# How a nanobody loop pair meets a Core-binding domain from *Bacillales*

## The two chains and the site

Target, a Core-binding (CB) domain-containing protein from *Bacillales*: MEFKDYLMKEYNISESSAKDYVGRFNGIINRGLYNGDDKITNTLKETIEKEFPNSKDHYLLTIERYIKYKKEKN

Binder, a nanobody, as it stands at the start: QVKLEESGGGLVQAGGSLRLSCAASERLEDNVAVAWFRQAPGAEREFVAVIAIRTGFTYYADSVKGRFTISRDNAKVTVYLQMNNLKREDTAVYFCAVRETPYVNVRPEAYAYWGQGTQVTVSS

Backbone model:
């Protein structure tokens, strides 16, 4: 199950909304901001706030949901 | 300096499988990411897959999701790319590369050390 499909099923959100989460996750990876940690550390929070000051909560939620997705996929 | 050597390339029919290996000249530190890129004739290097060595976190290009699997052998510091259900568009020289940080990245410019490449050719 891909992350997009997981988001739609688990959170009962539209495909358009799920694509936004996927896009934010890809943006995190493209900026080299994620190392696969299974928790959101204070360092990660500070980095996200610096990189995405106007949308930090959306990006942090994206990482949180990705971490849950990976745990359930495994 | 770390040297990387790819192996396992070759000629395979569409729908077939290959397993590529990336052997490092010395044990990779946990604080690295290892990626596979590929380059078809006349094209730029294209991201394929990456693994963060410490966490085992993997990330894939959309074009290879579900078909390719990147993995690591922590004891021998070898990184593998298992390629299943190969297609003609997978034909390329495949390179492994190392980034001296644990944060994965899809851009070739983020990678410090590169192998010489191994040819993969998918026939119809």
């Amino acid at each position: 199950m891909e992350f997009k499909d997981y988001l739609m099923k688990e959170y009962n959100i539209s495909e358009s909304s799920a694509k936004d989460y996927v896009g934010r996750f890809n943006g995190i990876i493209n900026r080299g901001l994620y190392n696969g940690d299974d928790k959101i550390t204070n360092t990660l929070k500070e980095t996200i706030e610096k990189e995405f000051p106007n949308s930090k909560d959306h990006y942090l939620l994206t990482i949180e949901r990705y971490i849950k997705y990976k745990k359930e996929k495994n | 300096q770390v040297k990387l050597e790819e192996s396992g390339g070759g000629l395979v029919q569409a729908g077939g499988s290959l397993r590529l290996s990336c052997a490092a000249s010395e044990r990779l530190e946990d604080n690295v990411a290892v990626a596979w890129f590929r380059q078809a004739p006349g094209a730029e290097r294209e991201f394929v897959a990456v693994i963060a060595i410490r966490t085992g976190f993997t990330y894939y290009a959309d074009s290879v999701k579900g078909r390719f699997t990147i993995s690591r052998d922590n004891a021998k510091v070898t990184v593998y790319l298992q390629m299943n259900n190969l297609k003609r568009e997978d034909t390329a020289v495949y390179f492994c590369a190392v980034r001296e940080t644990p944060y994965v990245n899809v851009r070739p410019e983020a990678y410090a050390y590169w192998g010489q490449g191994t040819q993969v050719t998918v026939s119809s």

Residues are numbered sequentially along each chain as shown. Every structure and effect described here is computed, by comparing how a structure prediction model rates each interface; nothing was measured.

The modelled site on the target combines helix and loop. The helical part offers Phe25, Asn26, Ile29, Asn30, Arg31, Tyr66 and Lys70, a mixture of greasy and polar side chains. Beside it runs a loop from Gly32 to Asp37, where much of the backbone is exposed.

The nanobody reaches this site with two loops. From CDR2, Arg54 forms a salt bridge with the target's Asp37, Thr55 sits by the target's Asn35 and Gly36, and Phe57 and Tyr59 face the helices. From CDR3, Tyr103 lies over the target's loop, Val104 meets the target's Ile29, and Val106 rests on the target's Asn30. Each design below changes one or two binder residues in the best design so far.

## The loop edge and the Ile29 contact

The first design carries Thr55Gln. Thr55, in CDR2, hydrogen-bonds through its side chain to the backbone of the target's Asn35 and packs against the target's Gly36. The substitution is expected to leave binding about the same, so the starting design stays the best so far. Gln55 still packs on the target's Asn35 and Gly36 but loses the hydrogen bond, while the binder's Pro102 gains contact with the target's Asn35. Probably the longer side chain's extra reach makes up for the lost bond.

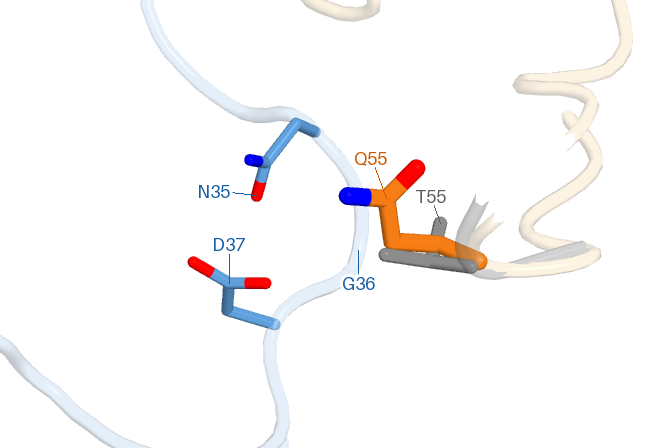
Thr55Gln in close-up, with the old side chain in gray, the new one in orange, and the target's Asn35, Gly36 and Asp37 in blue. In every panel, a dashed line is a polar contact in that particular model; a bond that most other predictions lack is treated as absent in the text.

Next comes Val104Ile in CDR3. Val104 packs on the target's Ile29, and its backbone pairs by hydrogen bond with the backbone of the target's Tyr34. This design is expected to be a weaker binder and is not kept. Ile104 itself holds both contacts. The changes are elsewhere: the binder's Lys65 gains a salt bridge with the target's Glu2, but Phe57 no longer packs on the target's Phe25 and Ile29. One plausible reading is that the slightly bulkier side chain disturbs its surroundings, at a cost the new salt bridge doesn't cover.

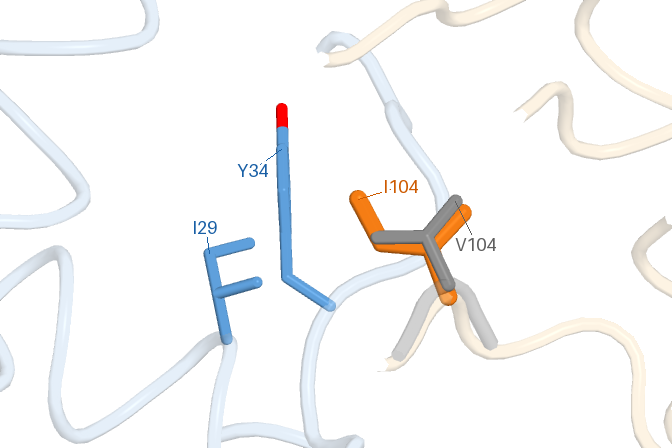
Val104Ile beside the target's Ile29 and Tyr34.

The following design makes two substitutions at once, Tyr59Asp in CDR2 and Asn105Leu in CDR3. Tyr59 packs on the target's Phe25 and Ile29 and hydrogen-bonds to the target's Asn26. Asn105 only grazes the target, near Ile29, Asn30, Arg31 and Gly32. Together the changes are expected to give a much weaker binder, and the best design so far is unchanged. The model finds no reliable placement for the pair, so there are no new contacts to read. A negative charge facing the target's Phe25 and Ile29 is a likely problem, but this design can't separate the two effects.

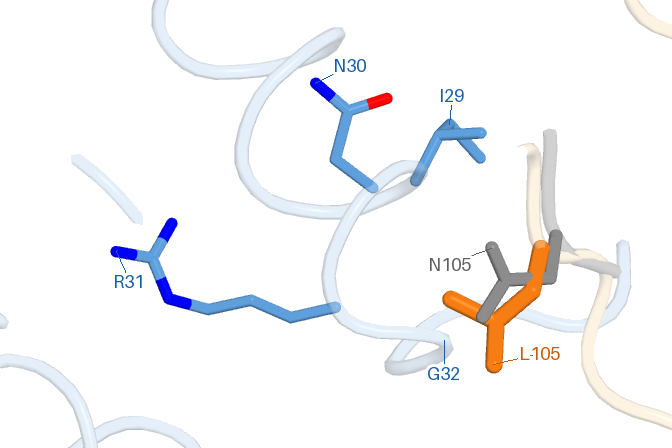
Asn105Leu, one of the two substitutions in this design, near the target's Ile29, Asn30, Arg31 and Gly32.

## The Phe57 pocket and the end of CDR3

Phe57His goes to the middle of the CDR2 contact. Phe57 touches more of the target than any other binder residue: Phe25, Ile29, Tyr34, Asn35, Gly36 and Tyr66. With histidine there, the design is predicted to bind far more weakly, and it is dropped. The modelled interface is no longer dependable enough to describe. Histidine is also aromatic, but it is smaller and more polar than phenylalanine, which probably suits this largely greasy surface less well.

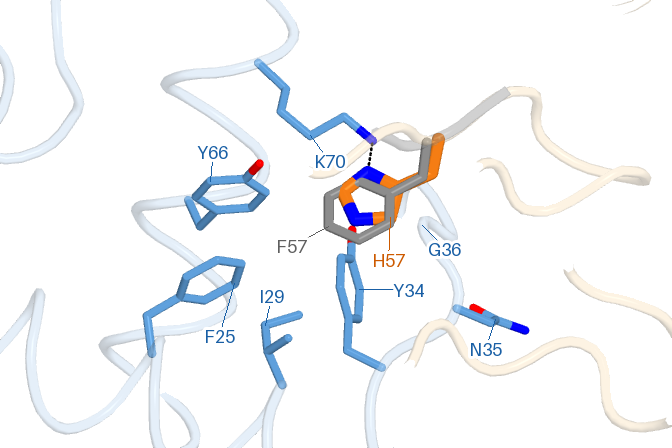
Phe57His among the target's Phe25, Ile29, Tyr34, Asn35, Gly36, Tyr66 and Lys70.

Arg107Gly tests the far end of CDR3, where Arg107 makes only slight contact with the target's Asn30. The design is expected to be a weaker binder, so Arg107 stays. Gly107 has no lasting contact with the target. The lost contact was so small that it hardly explains the result; glycine's added backbone flexibility may contribute.

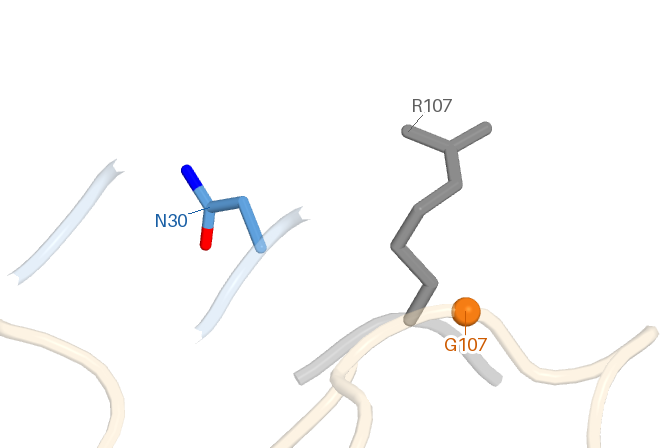
Arg107Gly next to the target's Asn30.

## Position 59 on the helices

Tyr59His returns to the residue that packs on the target's Phe25 and Ile29 and hydrogen-bonds to the target's Asn26. A weaker binder is the prediction, and Tyr59 is retained. His59 keeps only the contact with the target's Ile29, although the binder's Asn105 now packs on the target's Gly32. The smaller, more polar ring probably covers too little of the helix surface.

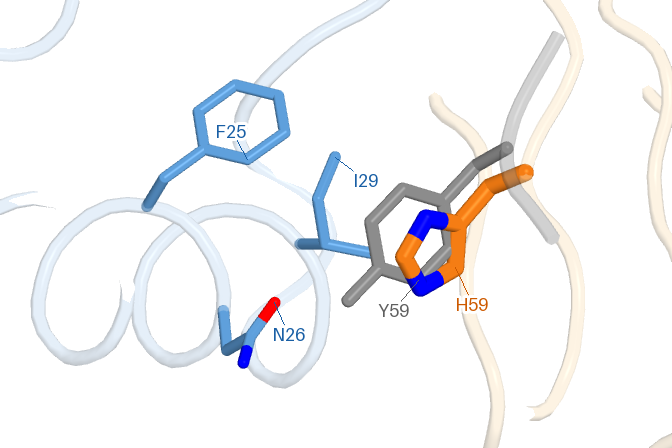
Tyr59His facing the target's Phe25, Asn26 and Ile29.

Tyr59Trp puts a larger ring at the same place, at the possible expense of tyrosine's hydrogen bond to the target's Asn26. This design is expected to be a stronger binder, and it becomes the best design so far: Trp59 is carried forward. The hydrogen bond is indeed gone, but Trp59 packs on the target's Phe25, Asn26 and Ile29. The broad aromatic surface likely repays the loss of one polar contact.

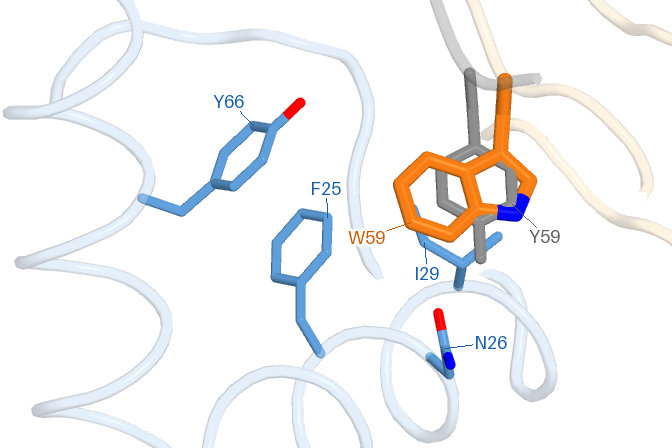
Tyr59Trp against the target's Phe25, Asn26, Ile29 and Tyr66.

## CDR2 and CDR3 side by side

With Trp59 in place, Thr55Gln is tried again. Thr55 still bonds to the backbone of the target's Asn35 and packs on the target's Gly36. Once more, binding is expected to be about the same, and Thr55 remains. Gln55 packs on the target's Asn35 and Gly36, and this time it hydrogen-bonds to the target's Asp37. Pro102 also gains contact with the target's Asn35, while Phe57 loses the target's Phe25. These gains and losses seem to cancel.

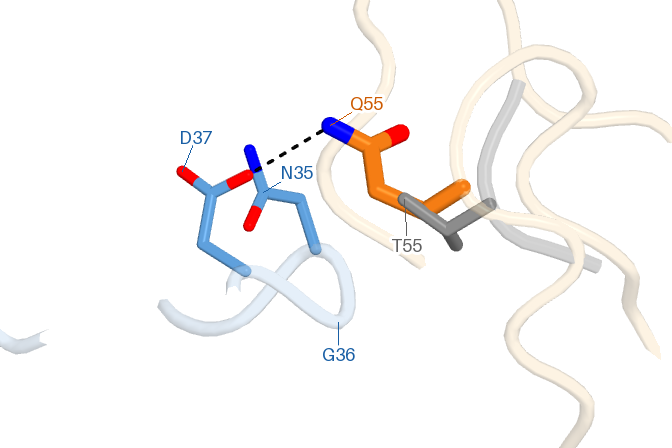
Thr55Gln in the Trp59 background, near the target's Asn35, Gly36 and Asp37.

Phe57Tyr adds a single hydroxyl group to the central ring. In the current best design, Phe57 packs on the target's Phe25, Ile29, Tyr34, Asn35, Gly36, Tyr66 and Lys70. The predicted strength hardly moves, and Phe57 is kept. Tyr57 still packs on most of these residues and gains a hydrogen bond to the target's Tyr66, but it gives up the target's Phe25 and Ile29. The ring survives the change, which may be why the hydroxyl is tolerated.

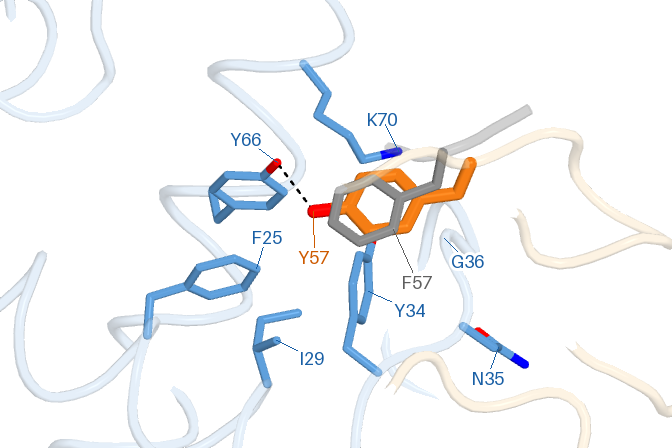
Phe57Tyr among the target's Phe25, Ile29, Tyr34, Asn35, Gly36, Tyr66 and Lys70.

Two substitutions then arrive together, Phe57Ala and Arg107Thr. The first removes the whole ring from the contacts just listed; the second shortens a side chain that only brushes the target's Asn30. The pair is expected to be a much weaker binder and is rejected. Neither new residue has a trustworthy modelled position. Alanine is far too small to fill phenylalanine's space, which is a probable cause, though the share owed to Arg107Thr is unknown.

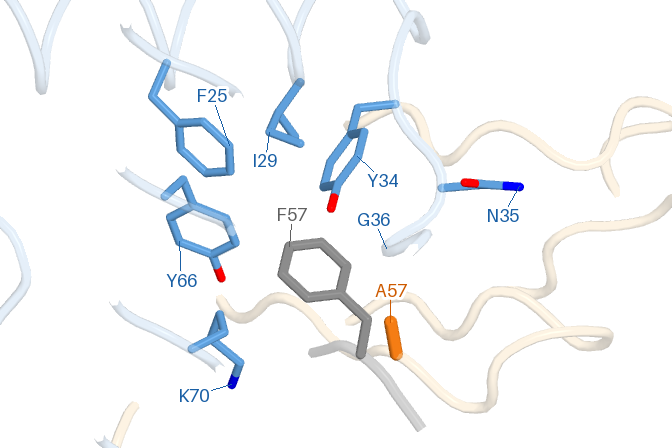
Phe57Ala, one of this design's two substitutions, with the target's Phe25, Ile29, Tyr34, Asn35, Gly36, Tyr66 and Lys70.

Another pair lies within CDR3: Pro102Val and Val104Leu. Pro102 has a faint contact with the target's Asn35, while Val104 packs on the target's Ile29 and pairs through its backbone with the target's Tyr34. Here too the computed binding falls steeply, and both original residues stay. The model gives no clear placement for the new side chains. Leucine is larger than valine and may fit poorly beside the target's Ile29, but the two changes weren't tested apart.

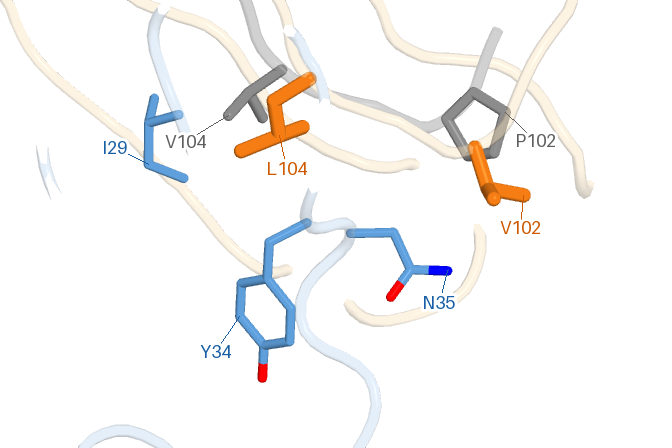
Pro102Val and Val104Leu by the target's Ile29, Tyr34 and Asn35.

Phe57Ile asks whether a greasy side chain without a ring can serve at the central position, where Phe57 meets the target's Phe25, Ile29, Tyr34, Asn35, Gly36, Tyr66 and Lys70. It is expected to be a much weaker binder, and Phe57 remains. No dependable contacts can be read for Ile57. Isoleucine is hydrophobic but lacks the flat ring, which suggests that greasiness alone isn't enough.

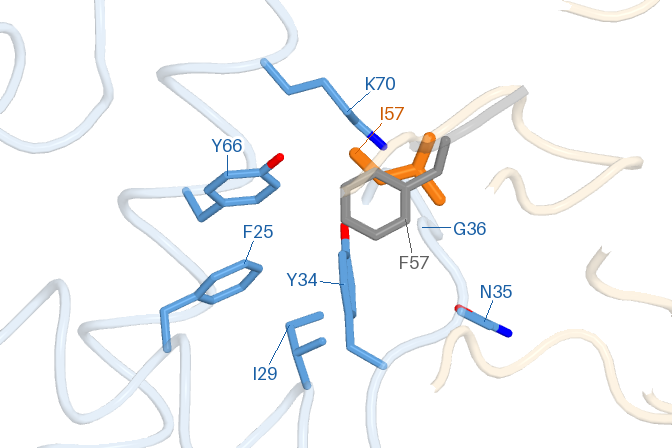
Phe57Ile in the space lined by the target's Phe25, Ile29, Tyr34, Asn35, Gly36, Tyr66 and Lys70.

Phe57His is now repeated beside Trp59, with the same broad set of phenylalanine contacts at stake. Again a much weaker binder is expected, and the substitution is not adopted. His57 has no reliable modelled position. The larger neighbor at 59 evidently doesn't compensate for what is probably the same drawback, a smaller and more polar ring.

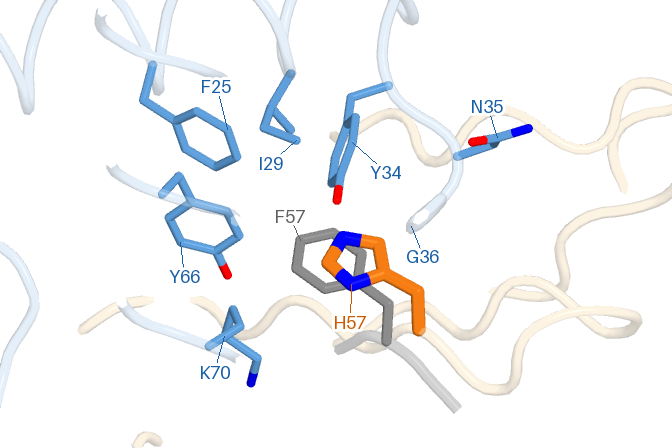
Phe57His in the Trp59 background, with the target's Phe25, Ile29, Tyr34, Asn35, Gly36, Tyr66 and Lys70.

## The CDR3 tip

Asn105Thr exchanges one polar residue for a smaller one. Asn105 sits close to the target's Ile29, Asn30, Arg31 and Gly32 without making firm contact. The result is expected to be a stronger binder, and Thr105 joins Trp59 in the best design so far. Its side chain hydrogen-bonds to the backbone of the target's Ile29 and Asn30, and Pro102 now packs on the target's Asn35. A short polar side chain seems able to use backbone that asparagine left unused.

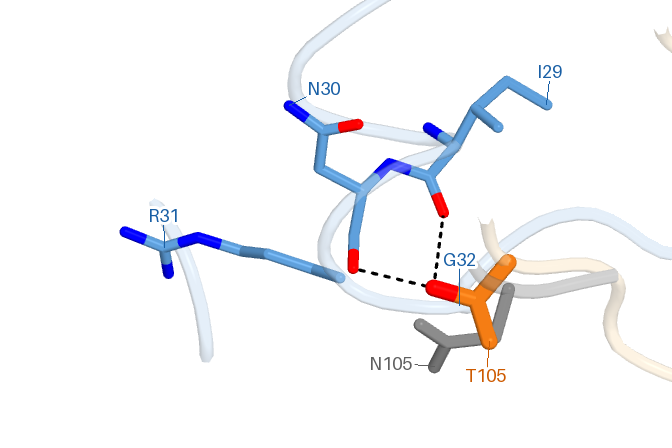
Asn105Thr near the target's Ile29, Asn30, Arg31 and Gly32.

Pro102Ser follows, at the residue that has just gained its contact with the target's Asn35. No real change in binding is predicted, and Pro102 stays for now. Ser102 makes only light contact with the target's Tyr34 and Asn35. The proline contact was probably worth little.

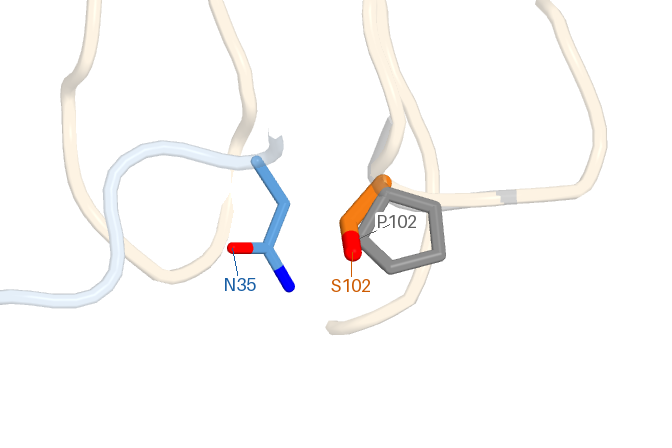
Pro102Ser beside the target's Asn35.

Pro102Gly and Tyr103Leu are introduced together. Pro102 packs on the target's Asn35; Tyr103 packs on the target's Gly32, Leu33, Tyr34 and Asn35. This design is expected to be a stronger binder, so both substitutions are carried forward. Gly102 just grazes the target's Tyr34 and Asn35, and Leu103 keeps the target's Leu33, Tyr34 and Asn35 while losing Gly32. The count of neighbors doesn't explain the gain. Perhaps the compact, greasy leucine suits the target's Leu33 better, but the two effects remain unseparated.

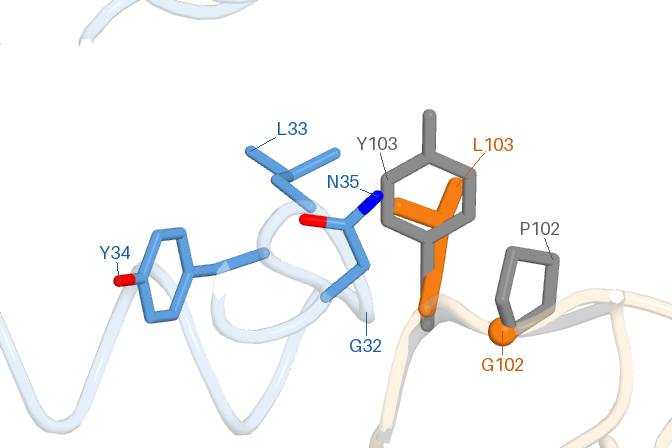
Pro102Gly and Tyr103Leu over the target's Gly32, Leu33, Tyr34 and Asn35.

## The center of CDR2

Phe57Leu keeps the central position greasy and fairly large, but without a ring. Phe57 still packs on the target's Phe25, Ile29, Tyr34, Asn35, Gly36, Tyr66 and Lys70. The prediction is a much weaker binder, and Phe57 holds its place. Leu57 does pack on the target's Tyr34, Asn35, Gly36 and Tyr66, but not on Phe25, Ile29 or Lys70. Nearby, Trp59 trades the target's Tyr66 for Asn26, Thr105 loses its bond to the backbone of the target's Ile29, and Thr55 packs on the target's Asn35. The missing aromatic surface is the likeliest reason.

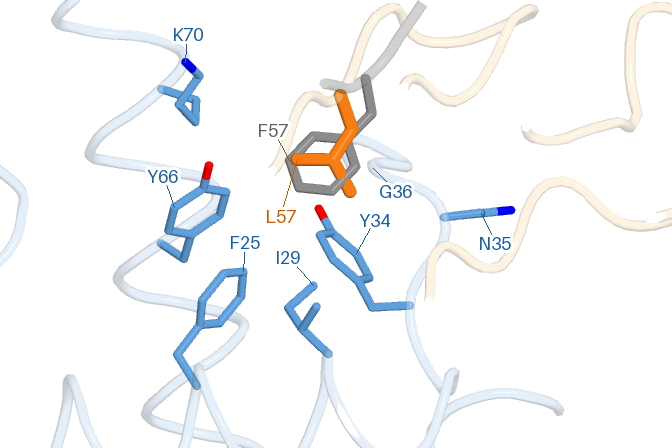
Phe57Leu with the target's Phe25, Ile29, Tyr34, Asn35, Gly36, Tyr66 and Lys70.

Phe57Asp places a negative charge where phenylalanine makes that same set of contacts. This, too, is expected to be a much weaker binder, and it is not kept. Asp57 has no dependable modelled placement. A small charged group is probably a poor partner for the target's Phe25, Ile29 and Tyr66.

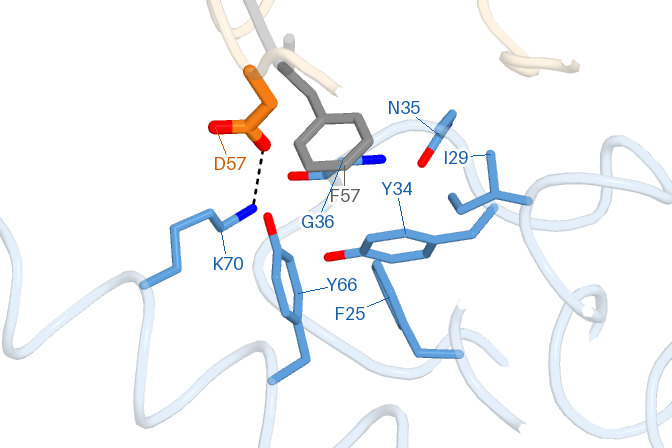
Phe57Asp facing the target's Phe25, Ile29, Tyr34, Asn35, Gly36, Tyr66 and Lys70.

The best design overall therefore carries Tyr59Trp, Pro102Gly, Tyr103Leu and Asn105Thr, and is predicted to bind much more strongly than the starting nanobody: QVKLEESGGGLVQAGGSLRLSCAASERLEDNVAVAWFRQAPGAEREFVAVIAIRTGFTWYADSVKGRFTISRDNAKVTVYLQMNNLKREDTAVYFCAVRETGLVTVRPEAYAYWGQGTQVTVSS

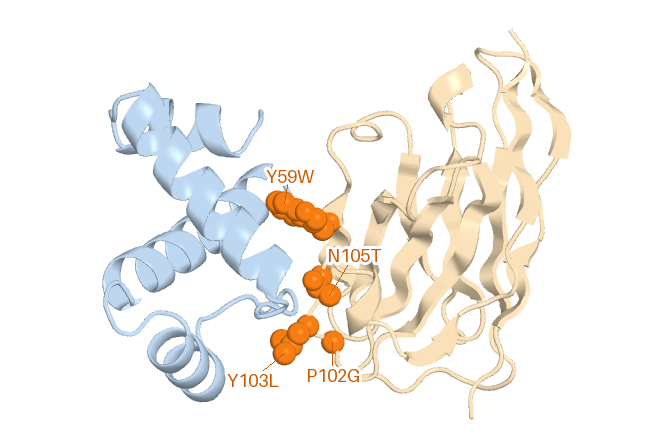
The complete final complex, with the target in pale blue, the binder in pale orange, and the side chains that differ from the start as orange spheres.

## What this target wants from a binder

The predictions favor a large, mostly greasy aromatic residue at binder position 57, in contact with the target's Phe25, Ile29, Tyr34 and Tyr66. Phenylalanine and tyrosine serve about equally; histidine, leucine, isoleucine and aspartate are all expected to cost a great deal, and alanine did so in a pair. Position 59 favors tryptophan over tyrosine, and tyrosine over histidine. Aspartate there appeared only in a pair that fared badly.

In CDR3, position 105 favors threonine, whose side chain can bond to the target's exposed backbone at Ile29 and Asn30. Leucine there is unresolved, since it was tried only alongside Tyr59Asp. Valine at 104 looks better than isoleucine, and leucine is doubtful because it came with another change. Glycine at 102 with leucine at 103 is favored as a pair. Arginine at 107 is better kept than replaced by glycine, and in the final model it hydrogen-bonds to the backbone of the target's Asn30.

Position 55 is tolerant: threonine and glutamine are predicted to perform alike. Arg54 was never varied, but its modelled salt bridge with the target's Asp37 is a sensible contact to preserve. Above all, the predictions advise against small, charged or ringless side chains at the center of CDR2, and against extra bulk beside the target's Ile29 at position 104.